Antibody Fv design against a Eubacteriales nucleotidyl transferase domain

The binder covers a mostly helical surface of a polymerase nucleotidyl transferase domain-containing protein from Eubacteriales. One helix presents tryptophans, an arginine and a run of acidic side chains, and short proline-containing loops lie alongside. All structures are models, and every gain, loss or tie described here is a computational estimate, not a measurement.

Target sequence: MPQTSNRVNEIVRQYLSALSQNGVPIQAAYLFGSQAKGTAGPYSDIDLIVISKAFKDMPQWRRWEILGDALAEVMEPIEVRGYTPEEIDQAQKQRAGFLYEILSGPETVEYRL

Starting Fv: VH: QVQLQESGAEVMKPGASVKISCKATGYTLNYRAFEWMKQRPGGGLEYIGEIFPELGKTYYNEKFKGKATFTADTSSNTAYMQLSSLTSEDSAVYYCARTERGEIYWGQGTTLTVSS VL: DIELTQSPATLSVTPGDSVSLSCRASQSVDGFLHWYQQKSHEPPRLLIKYASRLASGIPSRFSGSGSGTDFTLSINSVETEDFGMYFCGQKYGYTITFGGGTKLEIK

Predicted starting complex, target first:
């Protein structure tokens, strides 16, 4: 059975569209946590990772600002973090840590644009 | 809406130090910087740096290292910028700013005059 | 630091004219360039965010375009309230930088 509701998929796609309209090219996004597992309550946060090459050489606080600005467009409770493709590659090579666990999780939902 | 209130205008002598405050009200987002800018008469804006009070982190434009020092009081949502060893080149309007929900909010500006 | 060069330094126009202001970056800032308006004795006001997105409360006669290194602010049918200074600013790198400004004045 699908673990992720159609409503959550629509919200994620709306958020990614808003972020794209702010000039952030999106290589991939990953939904994880309770929404991906199908254990979410009615008010559970949406846990999302966004992969963009635009975050290269960008401090984390600039990434937070950019990601947060797009949240204002959607008005939904999304917990979002931003990584570069290179940071994803490193996590896969190290086979350890938070990012690796999310990427290797069997219930993690990938969005390609 | 977020509002930023800066401390009042200052007239200082060369060699002194001054501390400018910026209090945010109506603020609801965490992990946002207080940004500081300088504008000399007839000139453009210069970024001095920023402080993230909740993270305890600061960033200084290299040009202002040793000149500016940032502190903050999270309980009063107030940021401070101290300018040391004042010269006439420090005479300017100083703005604080914050970006909230995709909109930037500016303080009213603090005019600093350094004269003998 | 990423340098921003604005041109022209001054535009003299009649209300009703349409104008374009240029901002060029010394290296790519992708779409992380913003436009500000500043009137005398006031703090700057955000006009355009992320190169092309209108800020809240800004009239639709303002528009922005560009990415990478070359950016344009356009004002369609200038109104008397539009005269003042216009700055571009980038928030891509560690150090935020601003252009030198373009003064929009009445002919």
């Amino acid at each position: 059975m699908p673990q992720t509701s159609n409503r959550v998929n629509e919200i994620v796609r709306q958020y990614l569209s808003a972020l794209s309209q702010n000039g952030v090219p999106i290589q991939a996004a990953y939904l994880f946590g309770s929404q991906a597992k199908g254990t979410a309550g009615p008010y559970s946060d949406i846990d999302l990772i966004v992969i963009s090459k635009a975050f290269k050489d960008m401090p984390q606080w600039r990434r937070w600002e950019i990601l947060g600005d797009a949240l204002a467009e959607v008005m939904e409770p999304i917990e979002v973090r931003g990584y570069t493709p290179e940071e994803i590659d490193q996590a896969q090579k190290q086979r350890a840590g938070f990012l690796y666990e999310i990427l290797s999780g069997p219930e993690t939902v990938e969005y390609r644009l | 809406q977020v509002q930023l209130q800066e401390s009042g205008a200052e007239v200082m002598k060369p060699g002194a130090s001054v501390k400018i405050s910026c209090k945010a009200t109506g603020y609801t987002l965490n992990y946002r910087a207080f940004e500081w800018m300088k504008q000399r008469p007839g000139g453009g804006l210069e970024y001095i740096g920023e402080i993230f009070p909740e993270l305890g982190k600061t960033y200084y434009n290299e040009k202002f290292k040793g000149k500016a020092t940032f502190t903050a009081d999270t309980s009063s949502n107030t940021a401070y910028m101290q300018l040391s060893s004042l010269t006439s080149e420090d005479s300017a309007v100083y703005y604080c700013a914050r970006t909230e929900r995709g909109e930037i909010y500016w303080g009213q500006g603090t005019t600093l005059t350094v004269s003998s | 630091d990423i340098e921003l060069t604005q041109s022209p330094a001054t535009l003299s126009v009649t209300p009703g004219d349409s104008v374009s202001l240029s901002c060029r970056a010394s290296q790519s800032v992708d779409g992380f360039l913003h436009w500000y308006q500043q009137k005398s004795h006031e703090p700057p006001r955000l006009l355009i965010k992320y190169a092309s997105r209108l800020a809240s409360g800004i009239p639709s006669r303002f528009s922005g375009s560009g990415s990478g290194t070359d950016f344009t602010l356009s004002i369609n049918s200038v109104e008397t309230e539009d005269f003042g200074m216009y700055f571009c600013g980038q928030k891509y790198g560690y150090t935020i930088t601003f252009g030198g400004g373009t003064k929009l004045e009445i002919k």

Numbering is sequential along each chain. Binder residues are marked VH or VL, and unmarked residues belong to the target. At the start, CDR-H2 lies against Trp61 and Trp64, while VH Glu50 pairs with Arg62 and VL Lys91 with Glu65. VL Phe32 rests on Val24, Ala54, Met58 and Ile66. Each round modifies the template, meaning the best design so far.

Round 1. The VH R101H/VL Y50L variant looks like a far worse binder than the template in the prediction. In the template, VH Arg101 in CDR-H3 only grazes Asp69 and Ala72, whereas VL Tyr50 in CDR-L2 lies against Asn22, Ile66 and Asp69 and hydrogen-bonds to Asp69. Leucine cannot make that bond, but the variant yields no reliable complex to inspect, and the two substitutions cannot be separated.

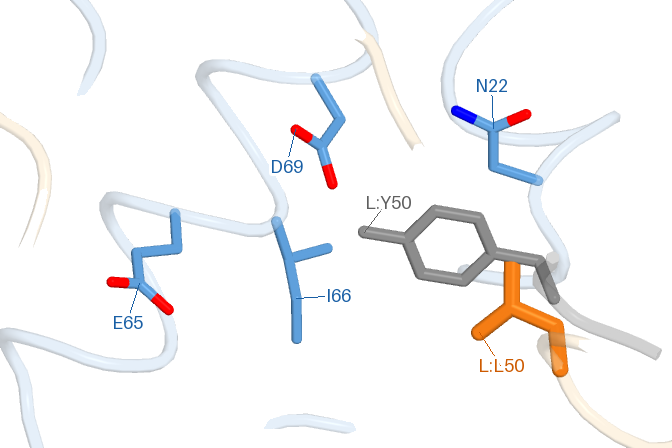
VL Y50L beside Asn22, Glu65, Ile66 and Asp69, with the old side chain gray, the new one orange and target residues blue. Here and below, any dashes link polar atoms that lie close in one sampled model; the description keeps to bonds found in a majority of the models.

Round 2. For VL I96Y, predicted binding is far weaker than the template's. VL Ile96 in CDR-L3 sits against Arg62, and with tyrosine there the model cannot place the Fv with confidence. The ring may be too large for the space beside the arginine.

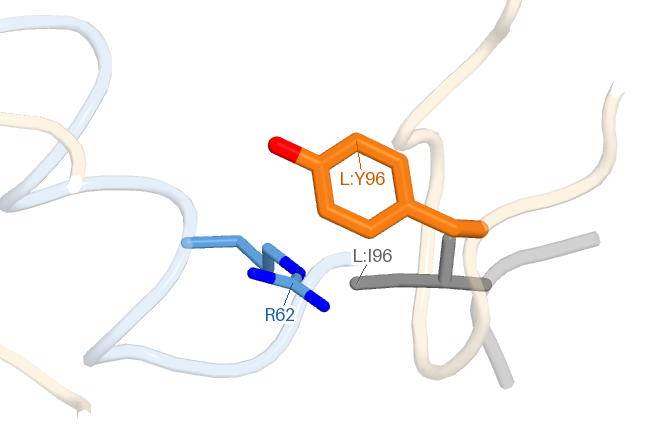
VL I96Y beside Arg62.

Round 3. VH K57L/R101Y likely favors complex formation, and the variant becomes the template. VH Tyr101 settles onto Ala72, which the arginine only brushed, although VH Thr99 loses its hydrogen bond to Glu65. Neither lysine nor leucine at VH 57, in CDR-H2, holds a steady contact here. A ring covering the small alanine is a plausible source of the gain, but it is not tested alone.

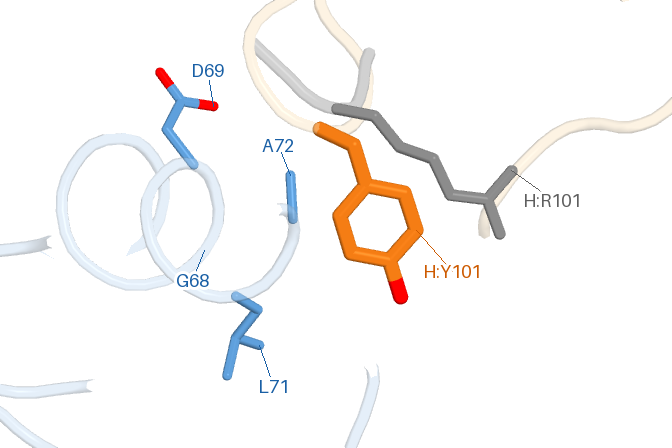
VH R101Y with Gly68, Asp69, Leu71 and Ala72.

Round 4. The VH E50G variant looks like a better binder in the model and is carried forward. This CDR-H2 position gives up a salt bridge with Arg62, and the glycine hardly reaches Trp61. However, VH Glu35 takes over the bridge, VH Ala33 meets Trp61, and VH Phe52 extends to Trp64. Removing the side chain seems to let the heavy chain seat better, outweighing the packing lost by VH Tyr101, VL Tyr92 and VL Tyr94.

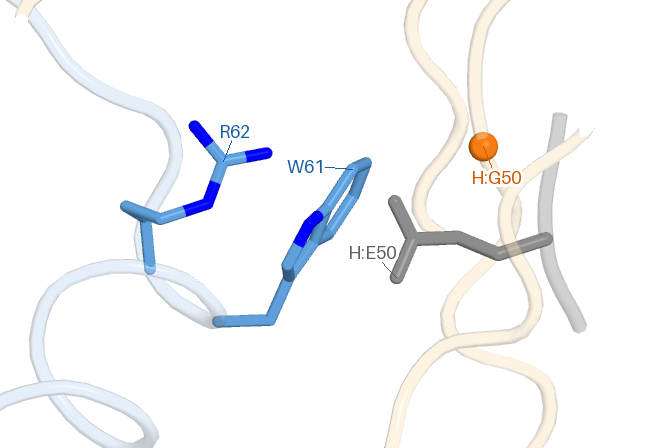
VH E50G with Trp61 and Arg62.

Round 5. With VL K91Y, computed binding is far weaker than the template's. VL Lys91 in CDR-L3 lies along Arg62 and forms a salt bridge with Glu65. Tyrosine keeps the packing and adds a backbone hydrogen bond to Arg62, but has no charge to offer Glu65. The VH Glu35 bridge to Arg62 also breaks. New CDR-H1 contacts with Glu65 and Asp69 apparently do not compensate.

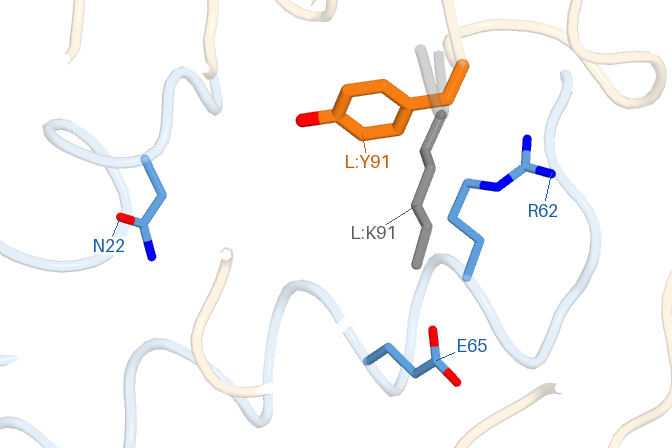
VL K91Y with Asn22, Arg62 and Glu65.

Round 6. VH F52W/Y59V is predicted to disfavor complex formation strongly. In the template, both CDR-H2 rings lie against Trp61, and VH Phe52 also touches Trp64. Enlarging one and replacing the other with valine may spoil the fit around the tryptophans, but no dependable pose emerges to show which change matters.

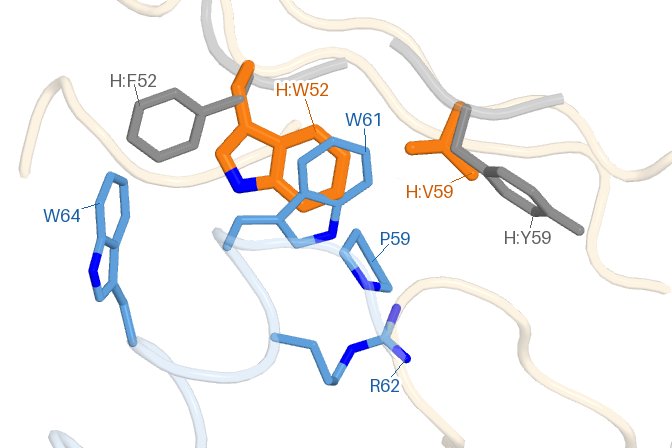
VH F52W/Y59V laid onto the earlier design's pose, with Pro59, Trp61, Arg62 and Trp64.

Round 7. The variant combining VH G102L with VL D30M/I96E looks like a better binder in the prediction and becomes the template. VH Leu102 keeps the glycine's backbone hydrogen bond to Asp69 and adds side-chain packing. VL Met30 in CDR-L1 reaches beyond Pro25 to Lys53 and Ala54. VL Glu96 lies against Arg62 as isoleucine did, now with a salt bridge. Elsewhere, VL Lys49 pairs with Asp69, VH Tyr101 regains Ala72, and VH Glu35 no longer crowds the like-charged Glu65, though VL Lys91 now sits near the positive charge of Arg62. This round cannot apportion the gain.

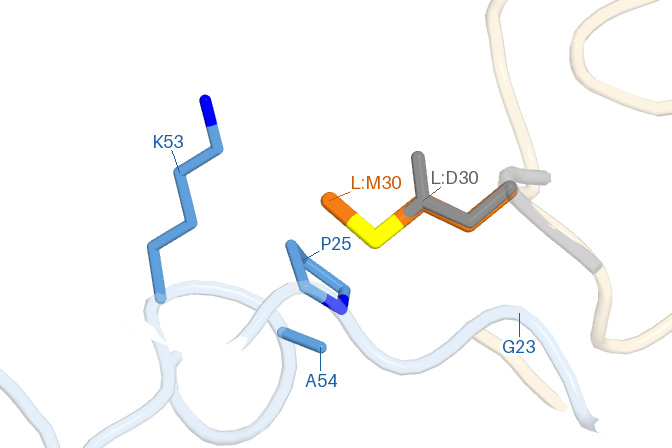
VL D30M with Gly23, Pro25, Lys53 and Ala54.

Round 8. The modelled binding of VH F52W/L102G is weaker than that of the template. VH Trp52 stays on Trp61 and hydrogen-bonds to Glu65, but leaves Trp64. VH Gly102 retains the backbone bond to Asp69 without the leucine's packing. The contact between VH Ala33 and Trp61 and the bridge from VH Glu35 to Arg62 both disappear, suggesting a less snug heavy chain.

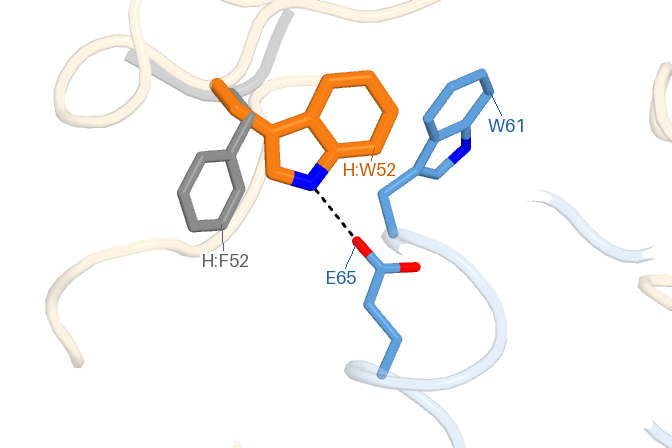
VH F52W with Trp61 and Glu65, the old binder laid onto the new pose.

Round 9. VL G31W likely disfavors complex formation, and by a wide margin. VL Gly31 in CDR-L1 just skims Asn22 and Gly23, whereas tryptophan presses on Gly23 and Pro25. Across the interface, VH Ala33 loses Trp61, VH Phe52 loses Trp64, and VH Glu35 trades its Arg62 bridge for an unfavorable approach to Glu65. The bulky ring may lever the Fv out of position.

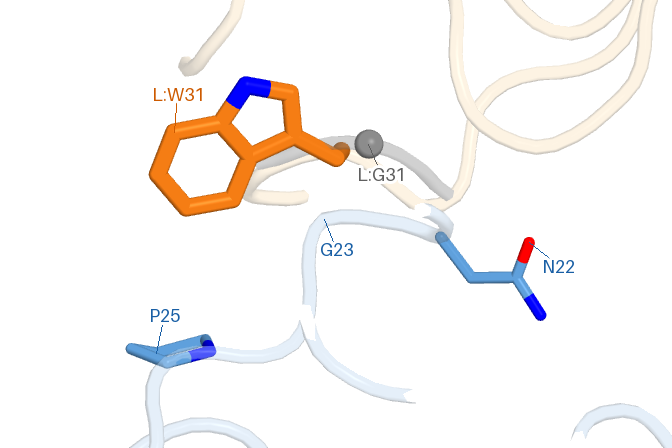
VL G31W with Asn22, Gly23 and Pro25.

Round 10. The VH G50E variant looks like a worse binder than the template in the model. The restored glutamate touches Trp61 and bridges to Arg62, but also lies near the negative charge of Glu65. The contacts that VH Ala33, Glu35 and Phe52 gained in round 4 are lost again. Both directions of this substitution suggest that the bridge is not worth the bulk and charge at this position.

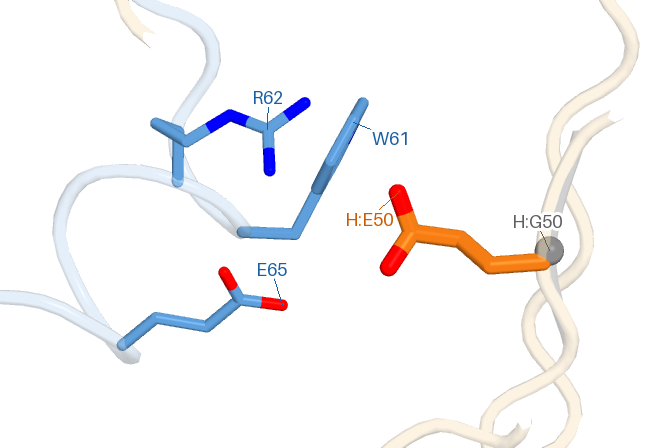
VH G50E with Trp61, Arg62 and Glu65, the old binder laid onto the new pose.

Round 11. For VL M30E, predicted binding is on par with the template, which is retained. Glutamate keeps the contact with Pro25 but drops those with Lys53 and Ala54. The methionine's extra reach therefore seems to matter little, which points to the other substitutions as the likelier source of the gain in round 7.

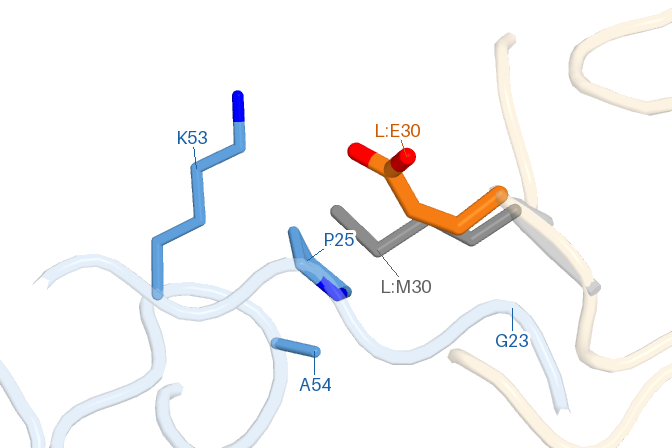
VL M30E with Gly23, Pro25, Lys53 and Ala54.

Round 12. VL Y92I likely leaves complex formation unaffected, and the template stands. Tyrosine and isoleucine at this CDR-L3 position both make only glancing contact around Ala54, Asp57 and Met58, so there is probably little to lose in the exchange.

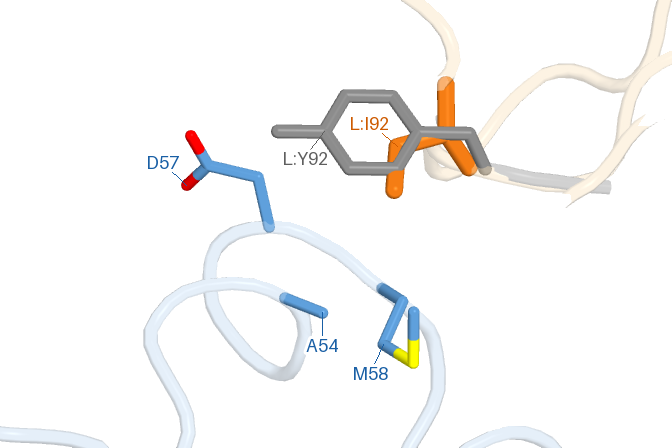
VL Y92I with Ala54, Asp57 and Met58.

Round 13. The VH F52W variant looks like a worse binder in the prediction. As in round 8, tryptophan keeps Trp61 but loses Trp64, and VH Glu35 releases Arg62. VH Ala33 and VH Leu57, which both rest on Trp61 in the template, lose that contact. This substitution is thus costly by itself, probably because the larger ring displaces its neighbors.

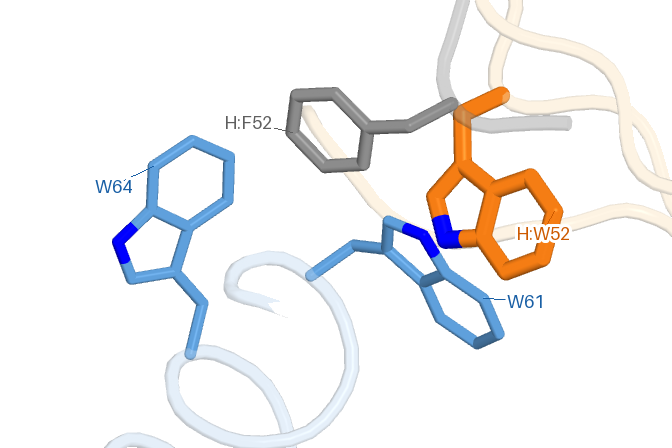
VH F52W with Trp61 and Trp64.

Round 14. With VL G93Y/E96I, computed binding is far weaker than the template's. VL Tyr93 preserves the glycine's backbone hydrogen bond to Arg62 and adds packing on Asp57. VL Ile96 still touches Arg62 but cannot form the salt bridge. VL Lys91 also slips off Arg62, and VH Glu35 again lies near Glu65. The missing charge pair is a plausible cause, although the new ring may contribute.

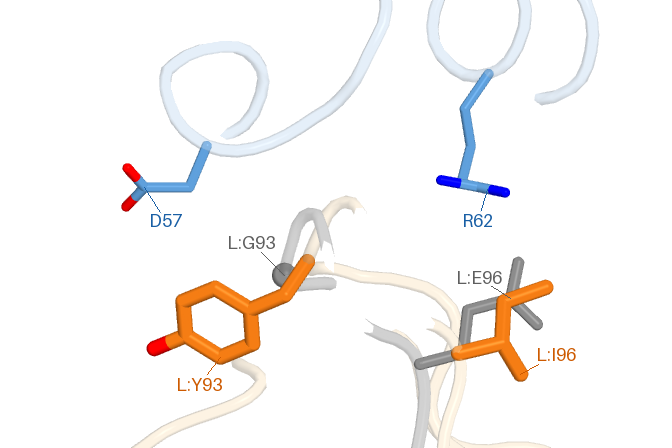
VL G93Y/E96I with Asp57 and Arg62.

Round 15. VH E35Y/VL Y50N is expected to disfavor complex formation heavily. In CDR-H1, VH Tyr35 meets Trp61 and hydrogen-bonds to Glu65, at the price of the Arg62 bridge. VL Asn50 only brushes Asn22 and loses the tyrosine's packing and hydrogen bond with Asp69. VH Leu102 also loses its backbone bond to Asp69. With the hold on both Arg62 and Asp69 loosened, neither substitution can be singled out.

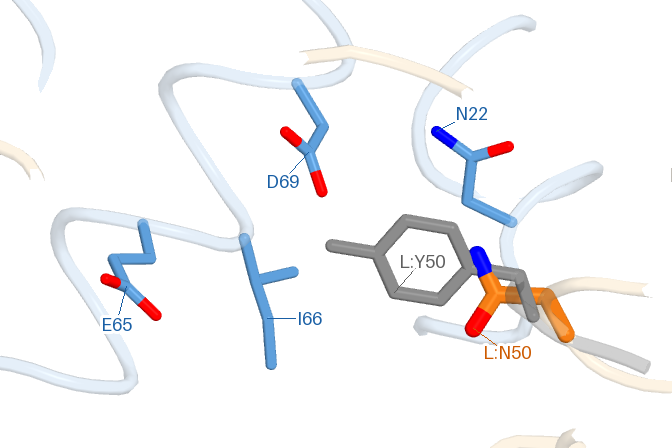
VL Y50N with Asn22, Glu65, Ile66 and Asp69.

Round 16. The variant combining VH R32H/A33W with VL Y50F looks like a far worse binder in the model. It gives no trustworthy pose, so any explanation rests on the template's contacts. Histidine is a poor replacement for VH Arg32 in its salt bridge with Asp69, and phenylalanine lacks the hydroxyl that VL Tyr50 offers the same residue. Tryptophan also adds considerable bulk where VH Ala33 already touches Trp61.

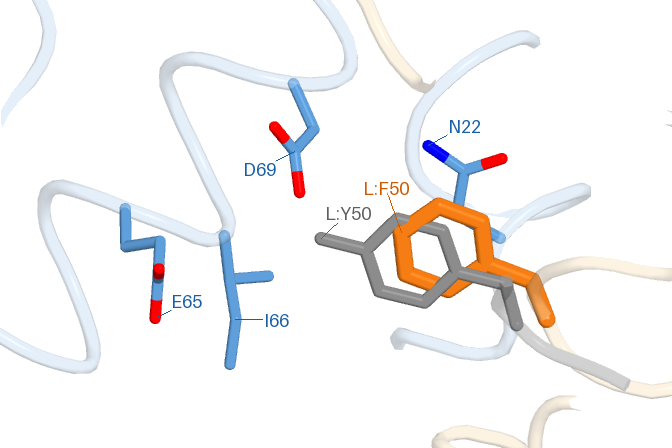
VL Y50F with Asn22, Glu65, Ile66 and Asp69.

Round 17. For VL G93L, predicted binding is weaker than the template's. Leucine gains packing on Asp57 but loses the backbone hydrogen bond to Arg62. The backbone bonds from VL Tyr94 to Asp57 and from VH Leu102 to Asp69 also go. Tyrosine kept the Arg62 bond in round 14, so a side chain need not break it. Both variants, however, bring VH Glu35 near Glu65, suggesting that bulk here shifts the interface.

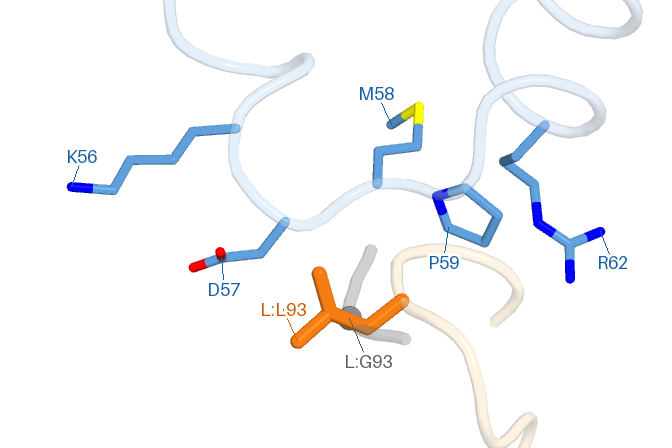
VL G93L with Lys56, Asp57, Met58, Pro59 and Arg62.

The best design overall is the round 7 template, carrying VH E50G/K57L/R101Y/G102L and VL D30M/I96E. It is predicted to bind far better than the starting Fv, and its interface is modelled with confidence.

Final Fv: VH: QVQLQESGAEVMKPGASVKISCKATGYTLNYRAFEWMKQRPGGGLEYIGGIFPELGLTYYNEKFKGKATFTADTSSNTAYMQLSSLTSEDSAVYYCARTEYLEIYWGQGTTLTVSS VL: DIELTQSPATLSVTPGDSVSLSCRASQSVMGFLHWYQQKSHEPPRLLIKYASRLASGIPSRFSGSGSGTDFTLSINSVETEDFGMYFCGQKYGYTETFGGGTKLEIK

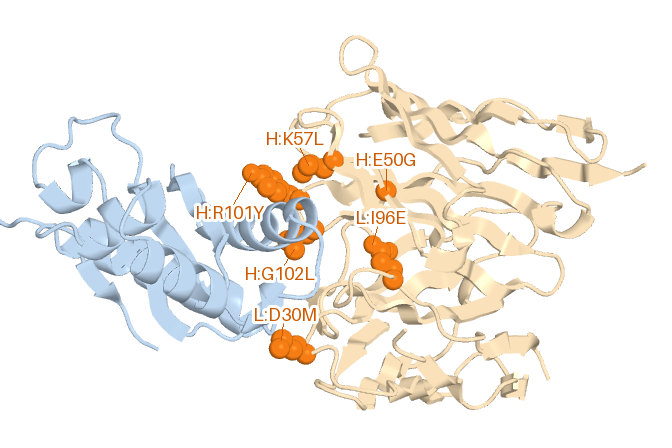
The whole final complex, with the target pale blue, the binder pale orange and side chains that differ from the start shown as orange spheres.

The predictions favor a binder built around the helix running from Trp61 to Glu73. Trp61 and Trp64 suit a close-fitting hydrophobic surface, supplied by VH Ala33, Phe52, Leu55, Leu57 and Tyr59, with phenylalanine preferred to tryptophan at VH 52. Arg62 suits acidic partners at VH 35 and VL 96, with glycine leaving room at VH 50. Glu65 and Asp69 suit basic side chains and hydrogen-bond donors, here VH Arg32, VL Lys49, VL Tyr50 and the VH Leu102 backbone. Further along, VH Tyr101 covers Gly68 and Ala72, and VL Arg53 pairs with Glu73. VL Phe32 and VL Tyr94 provide aromatic cover around Met58, though neither is varied.

The models argue against tyrosine in place of VL Lys91 or at VL 96, large side chains in place of the glycines at VL 31 and VL 93, and acids that lie close to Glu65. Every variant replacing VL Tyr50 fares much worse, although always alongside other substitutions. VL 30 and VL 92 tolerate the single substitutions tried. Above all, an added local contact is not favored when it costs the fit around Trp61, Arg62 and Asp69.